The target is a DUF4440 domain-containing protein from Hypocreales.

Target sequence: MGEPKKGTILARNKEGTLEASALLWRALTSDKPETFRKYVTKDAVLAEPDRRVYSPKTEPTLDEYIEDDYEPWTAYKIHGEPEFVEIDMMASALTYRVTAWKLKGGEMVATEGWCSSVFRQGPGGDWRCCCHHMAKI

Starting minibinder sequence: MKKKKLSKKELQEKVKSLLEEILEEAEENNDKEKAEFIKKKLRKLKNNPEEYKEIMFKVVTKFSKFSKEKAEKFAKLLRKIQRYEQEEKAR

Folding the sequences together gives this model.
Amino acid sequence: MGEPKKGTILARNKEGTLEASALLWRALTSDKPETFRKYVTKDAVLAEPDRRVYSPKTEPTLDEYIEDDYEPWTAYKIHGEPEFVEIDMMASALTYRVTAWKLKGGEMVATEGWCSSVFRQGPGGDWRCCCHHMAKI
Amino acid sequence: MKKKKLSKKELQEKVKSLLEEILEEAEENNDKEKAEFIKKKLRKLKNNPEEYKEIMFKVVTKFSKFSKEKAEKFAKLLRKIQRYEQEEKAR
Repeated sequence: MGEPKKGTILARNKEGTLEASALLWRALTSDKPETFRKYVTKDAVLAEPDRRVYSPKTEPTLDEYIEDDYEPWTAYKIHGEPEFVEIDMMASALTYRVTAWKLKGGEMVATEGWCSSVFRQGPGGDWRCCCHHMAKI
Repeated sequence: MKKKKLSKKELQEKVKSLLEEILEEAEENNDKEKAEFIKKKLRKLKNNPEEYKEIMFKVVTKFSKFSKEKAEKFAKLLRKIQRYEQEEKAR
């Protein structure tokens, strides 16, 4: 395996990570399970603001939750610049504050939270979320 | 990927129209605080149309409750704006 150029690889990984974060949130705001499967890994862990956690090992599994029970966010706003963490050449994380809204009756109900999203680069060079935690403030 | 999706200008016009509807509702209800806030946002939108998304966020942050009809319009428009902005970032 060739030695990667540190500055070039880091810059590309950050760009890929930010794009993957945007696609993660496209999935989180979608009512279509196939969008979620496109941008989130099969082995992913999702920790929701209500402190429930979903993974391939939980009951229900993440896939079952997304198919049957998931309620998408209506809108979201990420505050400021996400903090980027290089874990290794093929793994990264973002930490950021978010406001996310769900429409409930006549009300846009806000949830304020801190998110940590973890990403893994796939064989094709694409980055996909493998762990997403939204901690309610 | 601007197939049959609304343009930025069309989204800005829809934001203006929705805020005008919300203002009328606030005035009919004698909600002076909401009415003054929405008037300020309409002036900001006129002077700075590029801020249409941030204006929508400021409105929903300040006032979360609307009539059911306006809440649904607000939510639908926000989703369209968000999709538009996501597609612009991906280009």

All structures and outcomes here are computed rather than measured, so every statement about binding is a prediction drawn from a modelled interface.

If valine is put in place of the binder's Ala90, binding to the target is likely to be comparable. Position 90 lies at the far end of the binder's fourth helix, where neither side chain makes steady contact with the target, so the extra nonpolar bulk appears to have no partner. Elsewhere, binder Ala75 loses its contact with target Leu103 at no evident cost. The starting sequence remains the working design.

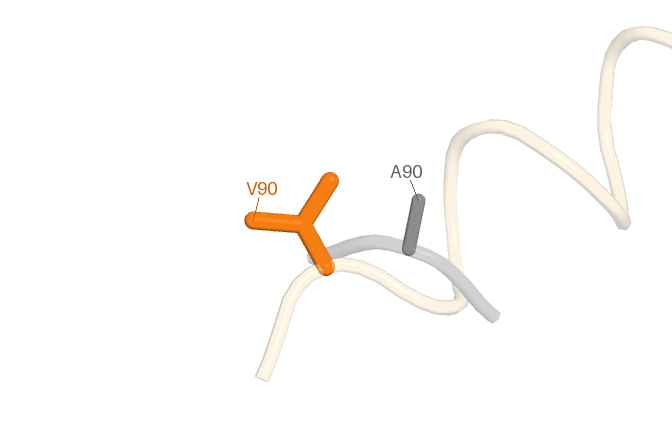
Valine in place of Ala90, with no target residue near enough to draw; in the close-ups the old side chain is gray, the new one orange and target residues blue. In every panel, a dashed line is a polar contact in that particular model; some don't hold up in repeat predictions, and the text doesn't count them.

A mutant with isoleucine in place of Lys89 has a higher predicted affinity than the working design. The lysine, also near the end of the fourth helix, has no lasting contact with the target. Isoleucine rests against Ala22 on a target helix, and the neighboring binder Ala90 now meets target Glu19. A small exposed alanine offers a nonpolar surface that a branched hydrocarbon can cover better than a flexible, charged chain, which probably extends the interface along the helix. This mutant becomes the working design.

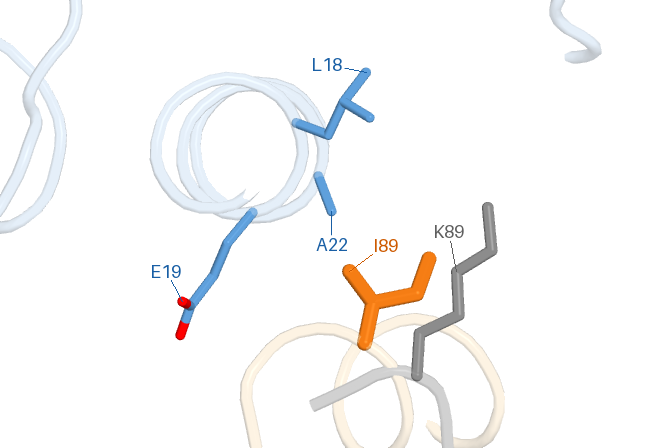
Isoleucine in place of Lys89, shown with target Leu18, Glu19 and Ala22.

Glutamate in place of Gln86, one turn earlier on the same helix, is predicted to leave affinity unchanged. The glutamine lies against target Arg26 and forms a hydrogen bond with target Tyr76. Glutamate, nearly identical in shape, does both and also touches target Ala22, while binder Gln82 loses a hydrogen bond to the backbone of target Thr74. The new charge forms no salt bridge with the arginine in this model, and the exchange seems an even one. Gln86 stays.

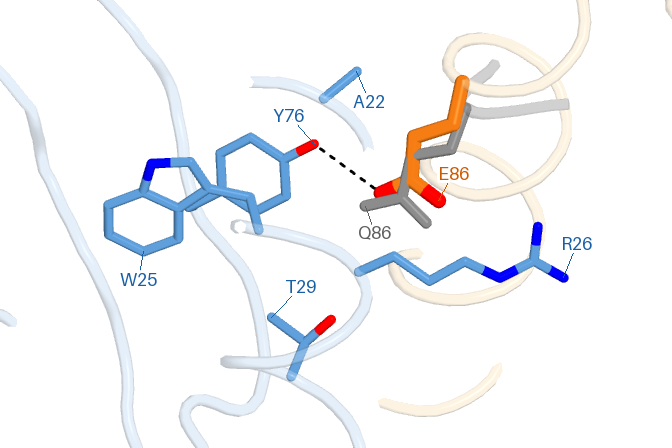
Glutamate in place of Gln86, shown with target Ala22, Trp25, Arg26, Thr29 and Tyr76.

Modelled in complex with the target, the mutant with tryptophan in place of Ser64 appears to be a far weaker binder. Ser64 sits in the loop between the binder's third and fourth helices, where it hydrogen-bonds to target Glu107 and pairs backbone to backbone with target Met108. Tryptophan keeps the backbone bond and leans on Met108, but gives up the bond to Glu107. These changes alone hardly account for so large a drop; the bulky indole may be difficult to fit where the two backbones run close together. The mutation is discarded.

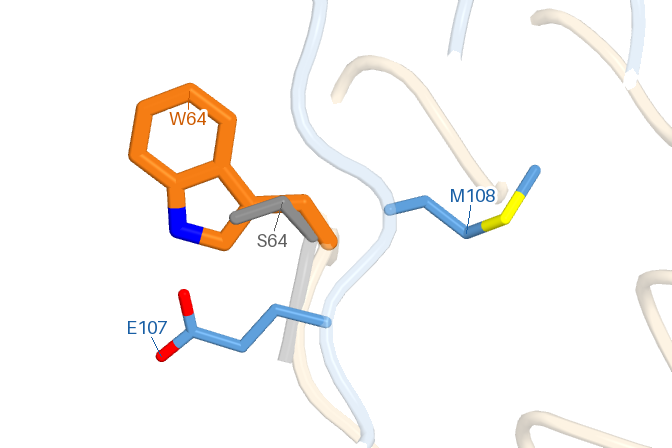
Tryptophan in place of Ser64, shown with target Glu107 and Met108.

If glutamate is put in place of Gln82, binding is likely to be much poorer. From the fourth helix, Gln82 lies across Ala75 and Tyr76 of a target strand and hydrogen-bonds to the backbone of Thr74 and Tyr76. Glutamate retains only the contact with Tyr76. Farther along, binder Arg83 no longer rests on target Arg26, and binder Ala90 parts from target Glu19. An amide can both donate and accept hydrogen bonds, whereas a carboxylate can only accept them, so the mutant probably leaves a charge poorly satisfied against the strand. The working design keeps Gln82.

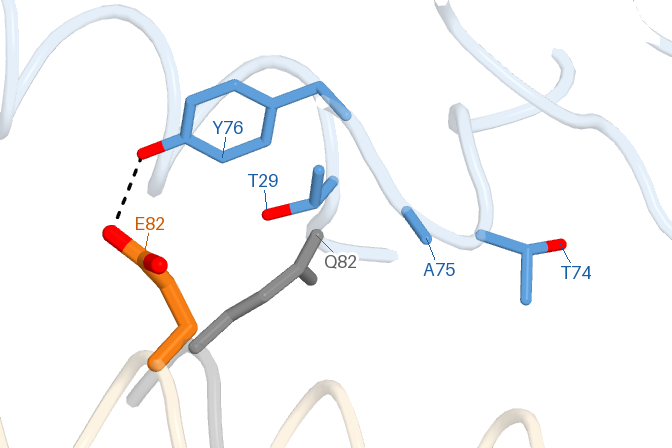
Glutamate in place of Gln82, shown with target Thr29, Thr74, Ala75 and Tyr76.

The next mutant carries aspartate in place of Glu72, proline in place of Ala75 and phenylalanine in place of Gln82, all in the binder's fourth helix; its predicted affinity is far below that of the working design. Position 72 loses its faint contact with target Leu103. Proline presses on target Thr74 and Met108, which the alanine only grazed. Phenylalanine lies against target Tyr76 and Lys77 but cannot reproduce the glutamine's hydrogen bonds to the strand.

The binder also shifts on the target. Its Glu54 loses a salt bridge with target Lys77, its Ala71 leaves target Gly106, and its Phe57 moves off target Tyr76 toward His79 and Thr99. Both the missing amide and a proline within a helix are plausible causes, but their effects cannot be separated here. None of these mutations is kept.

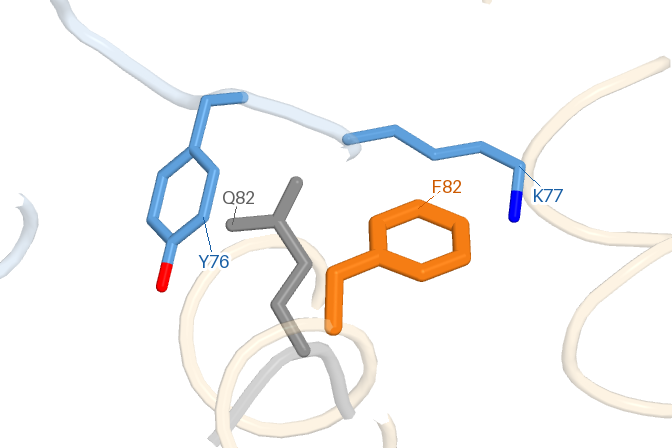
Phenylalanine in place of Gln82, shown with target Tyr76 and Lys77, with the old binder laid onto the new pose.

Proline in place of Ser64 boosts predicted affinity for the target. Like tryptophan, it gives up the hydrogen bond to target Glu107 and preserves the backbone bond with target Met108, so the bond to Glu107 is evidently dispensable. No new contact explains the gain. A reasonable inference is that the compact ring restricts the loop to a shape suited to backbone pairing, without the bulk of an indole. Pro64 joins Ile89 in the working design.

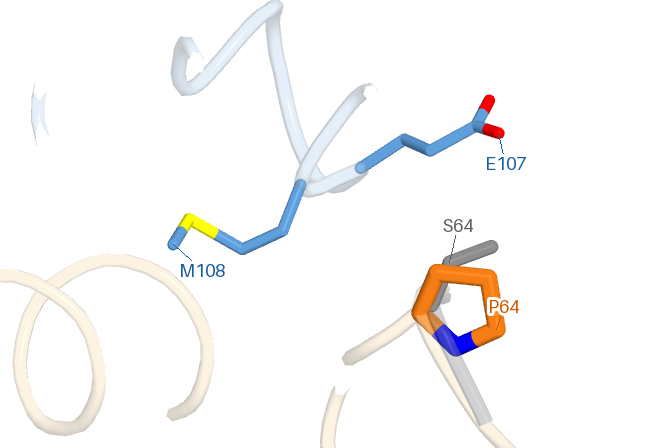
Proline in place of Ser64, shown with target Glu107 and Met108.

Modelled on this new background, the mutant with glutamate in place of Gln86 seems no different as a binder. It again keeps the contact with target Arg26 and the hydrogen bond to target Tyr76, and this time it also forms a salt bridge with the arginine. An ion pair near solvent often gains little more than it costs to strip water from the charges, which may be why this one brings no clear benefit. The working design is unchanged.

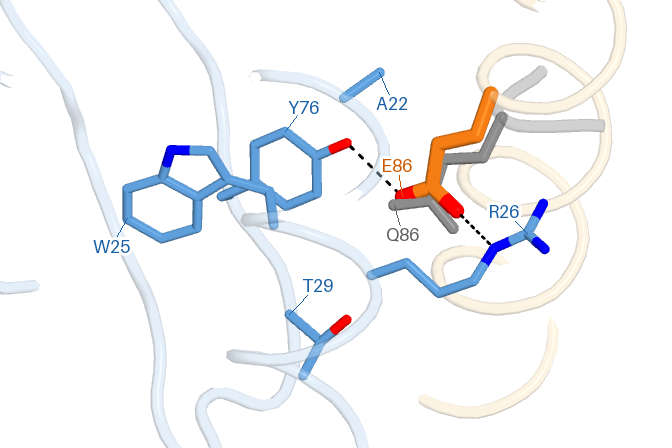
Glutamate in place of Gln86 in the Pro64 design, shown with target Ala22, Trp25, Arg26, Thr29 and Tyr76.

If isoleucine is put in place of Val60, glutamate in place of Gln86 and aspartate in place of Glu87, binding is likely to be better. On the binder's third helix, Ile60 covers target Trp101 and Met108 as valine did, with a slightly larger nonpolar side chain. Glu86 keeps the hydrogen bond to target Tyr76, adds a contact with target Ala22 and forms a salt bridge with target Arg26. The shorter Asp87 preserves the salt bridge that Glu87 made with that same arginine. Elsewhere, binder Ala71 reaches target Leu103, binder Arg83 gains a backbone hydrogen bond to Arg26, and binder Leu78 loses its contact with target Ala75.

Since Glu86 alone makes no predicted difference, the gain presumably involves the other mutations or the combination, but no single one can be credited. All three pass into the working design.

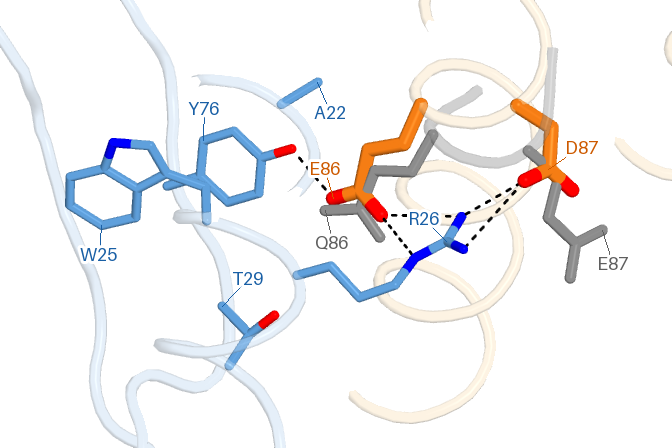
Glutamate in place of Gln86 and aspartate in place of Glu87, shown with target Ala22, Trp25, Arg26, Thr29 and Tyr76.

A mutant with lysine in place of Pro64 has a lower predicted affinity than the working design. The backbone bond with target Met108 survives, but the lysine forms no salt bridge with nearby target Glu107. Binder Ala71 loses its contact with target Leu103, while binder Leu78 regains target Ala75. Together with the serine and tryptophan results, this suggests that the position benefits from a compact, constrained residue more than from a side chain able to reach the target. Pro64 stays.

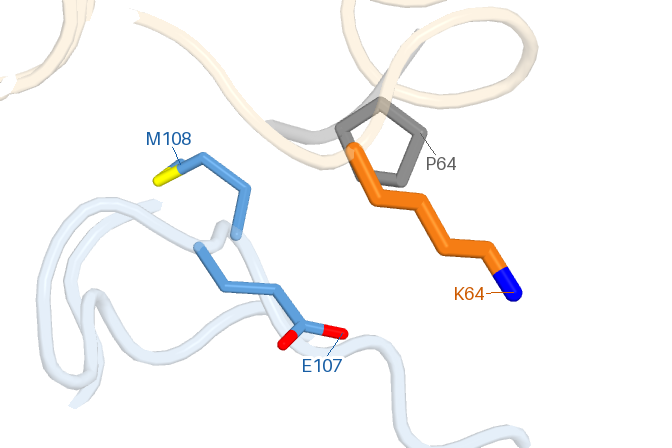
Lysine in place of Pro64, shown with target Glu107 and Met108.

Lysine in place of Glu72 is expected to leave affinity for the target intact. Both side chains merely brush target Leu103 from the binder's fourth helix, and neither has a charged partner on the target. Indifference to a reversal of charge is what one would expect of a position at the rim of the interface. Glu72 is retained.

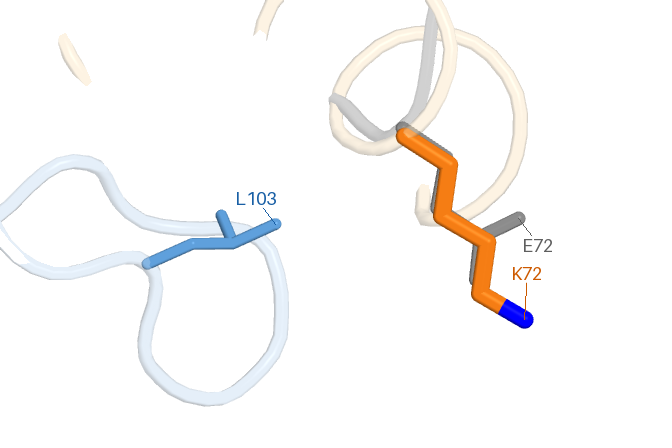
Lysine in place of Glu72, shown with target Leu103.

The mutant with asparagine in place of Tyr84, modelled with the target, appears to bind about as well as the working design. Although position 84 lies among interface residues of the fourth helix, neither side chain engages the target steadily, so the aromatic ring seems to contribute little to recognition. The adjacent binder Arg83 picks up a hydrogen bond to the backbone of target Thr29 without changing the outcome. The mutation is not carried forward.

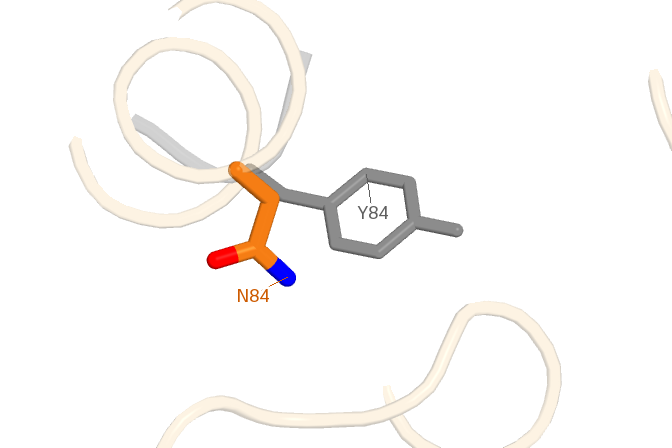
Asparagine in place of Tyr84, with no target residue near enough to draw.

If valine is put in place of Ala90 in the current working design, binding is again likely to be comparable. The setting has changed, because Ala90 now rests against target Glu19 and Leu23. Valine touches the same residues, and binder Pro64 gains a contact with target Met108. Alanine apparently supplies what this end of the interface can use, and it is kept.

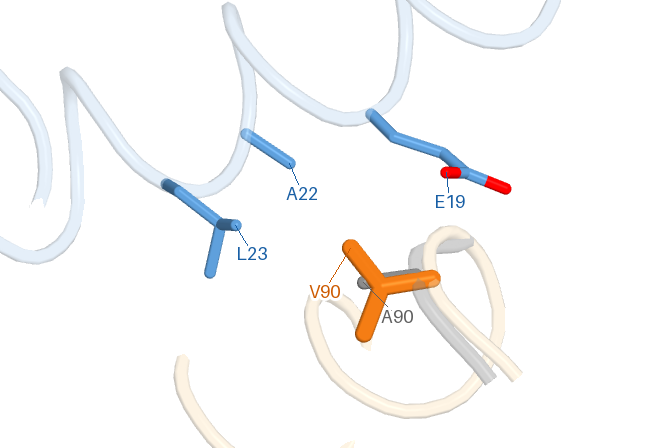
Valine in place of Ala90, shown with target Glu19, Ala22 and Leu23.

A mutant with isoleucine in place of Leu78 matches the working design in predicted affinity. The leucine, midway along the fourth helix, only skims target Ala75 and Met108. Isoleucine sits more firmly on Ala75, while binder Pro64 meets target Met108 and binder Arg79 meets target Thr74. The two isomers are similar in size and hydrophobicity, and these added contacts seem too modest to distinguish them. Leu78 remains.

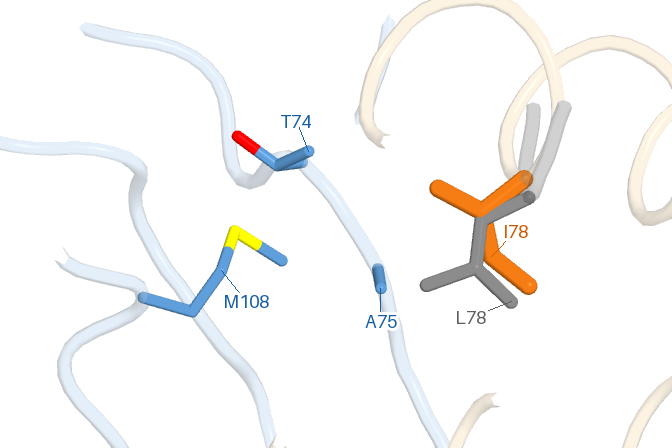
Isoleucine in place of Leu78, shown with target Thr74, Ala75 and Met108.

Aspartate in place of Lys3 has no clear effect on predicted affinity. Lys3, in the loop at the binder's amino terminus, comes near the like charge of target Lys32. Aspartate removes that encounter but forms no stable contact of its own. Any repulsion is probably weak, as mobile lysines in water can move apart, and the working design keeps Lys3.

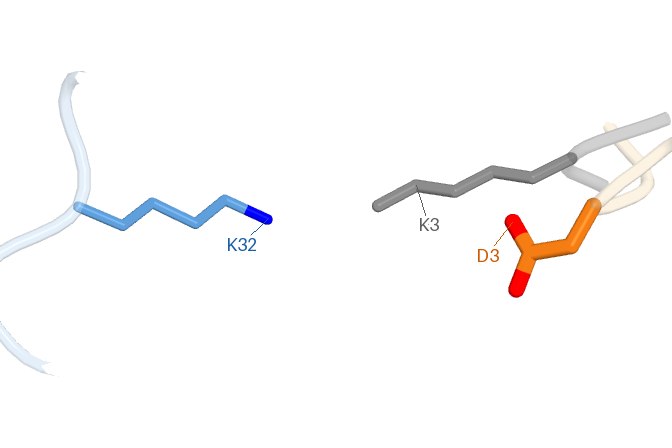
Aspartate in place of Lys3, shown with target Lys32.

In the modelled complex, the mutant with aspartate in place of Glu86 looks like a weaker binder. Shorter by one methylene group, aspartate still touches target Arg26 but loses the salt bridge with it, the hydrogen bond to target Tyr76 and the contact with target Ala22. Binder Arg83 also trades its backbone hydrogen bond with Arg26 for a bond to the backbone of target Thr29. Glutamine and glutamate both reach Tyr76 and perform alike, so length appears to matter more here than charge. Glu86 is retained.

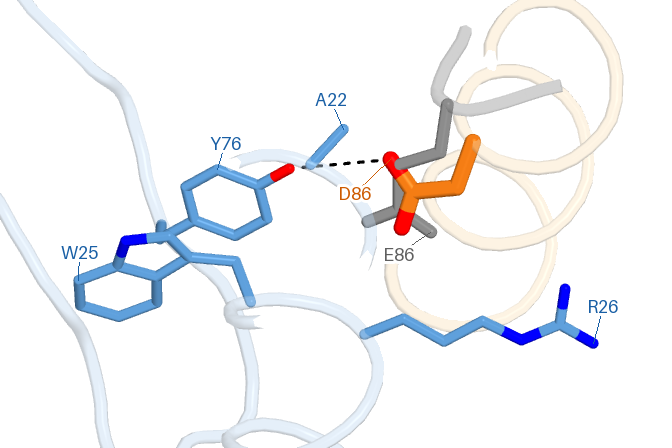
Aspartate in place of Glu86, shown with target Ala22, Trp25, Arg26 and Tyr76.

If isoleucine is put in place of Lys3, binding is likely to be much the same. The like-charge approach to target Lys32 disappears, and the isoleucine finds no steady partner. With basic, acidic and nonpolar residues all giving similar predictions, this position seems to lie outside the effective interface. The mutation is left out.

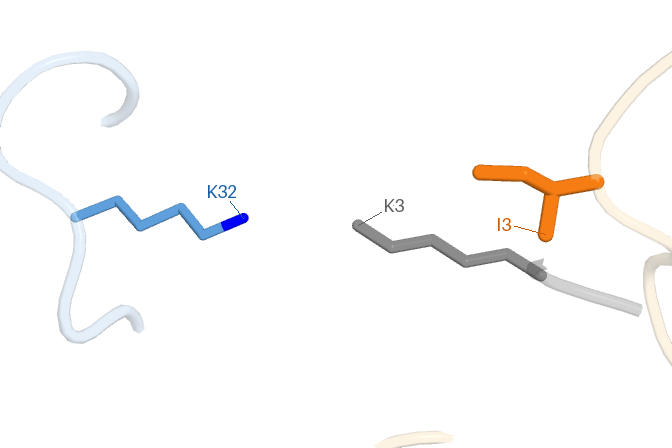
Isoleucine in place of Lys3, shown with target Lys32.

The best design overall is the working design carrying Ile60, Pro64, Glu86, Asp87 and Ile89. Its interface is modelled with confidence, and it is predicted to bind far better than the starting minibinder.

Final sequence: MKKKKLSKKELQEKVKSLLEEILEEAEENNDKEKAEFIKKKLRKLKNNPEEYKEIMFKVITKFPKFSKEKAEKFAKLLRKIQRYEEDEIAR

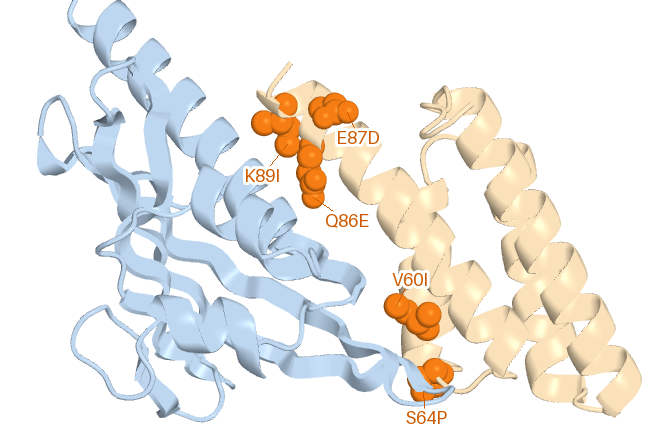
The whole final complex, with the target pale blue, the binder pale orange and the side chains that differ from the start as orange spheres.

Against this target, the predictions favor a binder that spans the strands around Tyr76 and Trp101, the stretch from Gly106 to Met108, and the helix bearing Ala22 and Arg26. On the binder's fourth helix, they favor glutamine at 82 to hydrogen-bond with the strand backbone, a polar side chain of glutamine or glutamate length at 86 to reach target Tyr76, and a nonpolar residue such as isoleucine at 89 to cover target Ala22. An acid at 87 pairs with target Arg26, and alanine suffices at 90. In the binder's loop, they favor proline at 64, with its backbone paired to target Met108.

On the third helix, a branched nonpolar residue at 60 covers target Trp101 and Met108, beside binder Phe57 on Tyr76 and Trp101 and binder Glu54 paired with Lys77. Those last two binder residues, like Phe66, Arg79 and Arg83, contribute modelled contacts but are never varied, so their preferences are untested. Binder positions 3, 72, 78 and 84 tolerate the single mutations tried. The predictions argue against tryptophan or lysine at 64, glutamate at 82, aspartate at 86, and the combination of Asp72, Pro75 and Phe82, and they give little reason to add a charge or a contact for its own sake.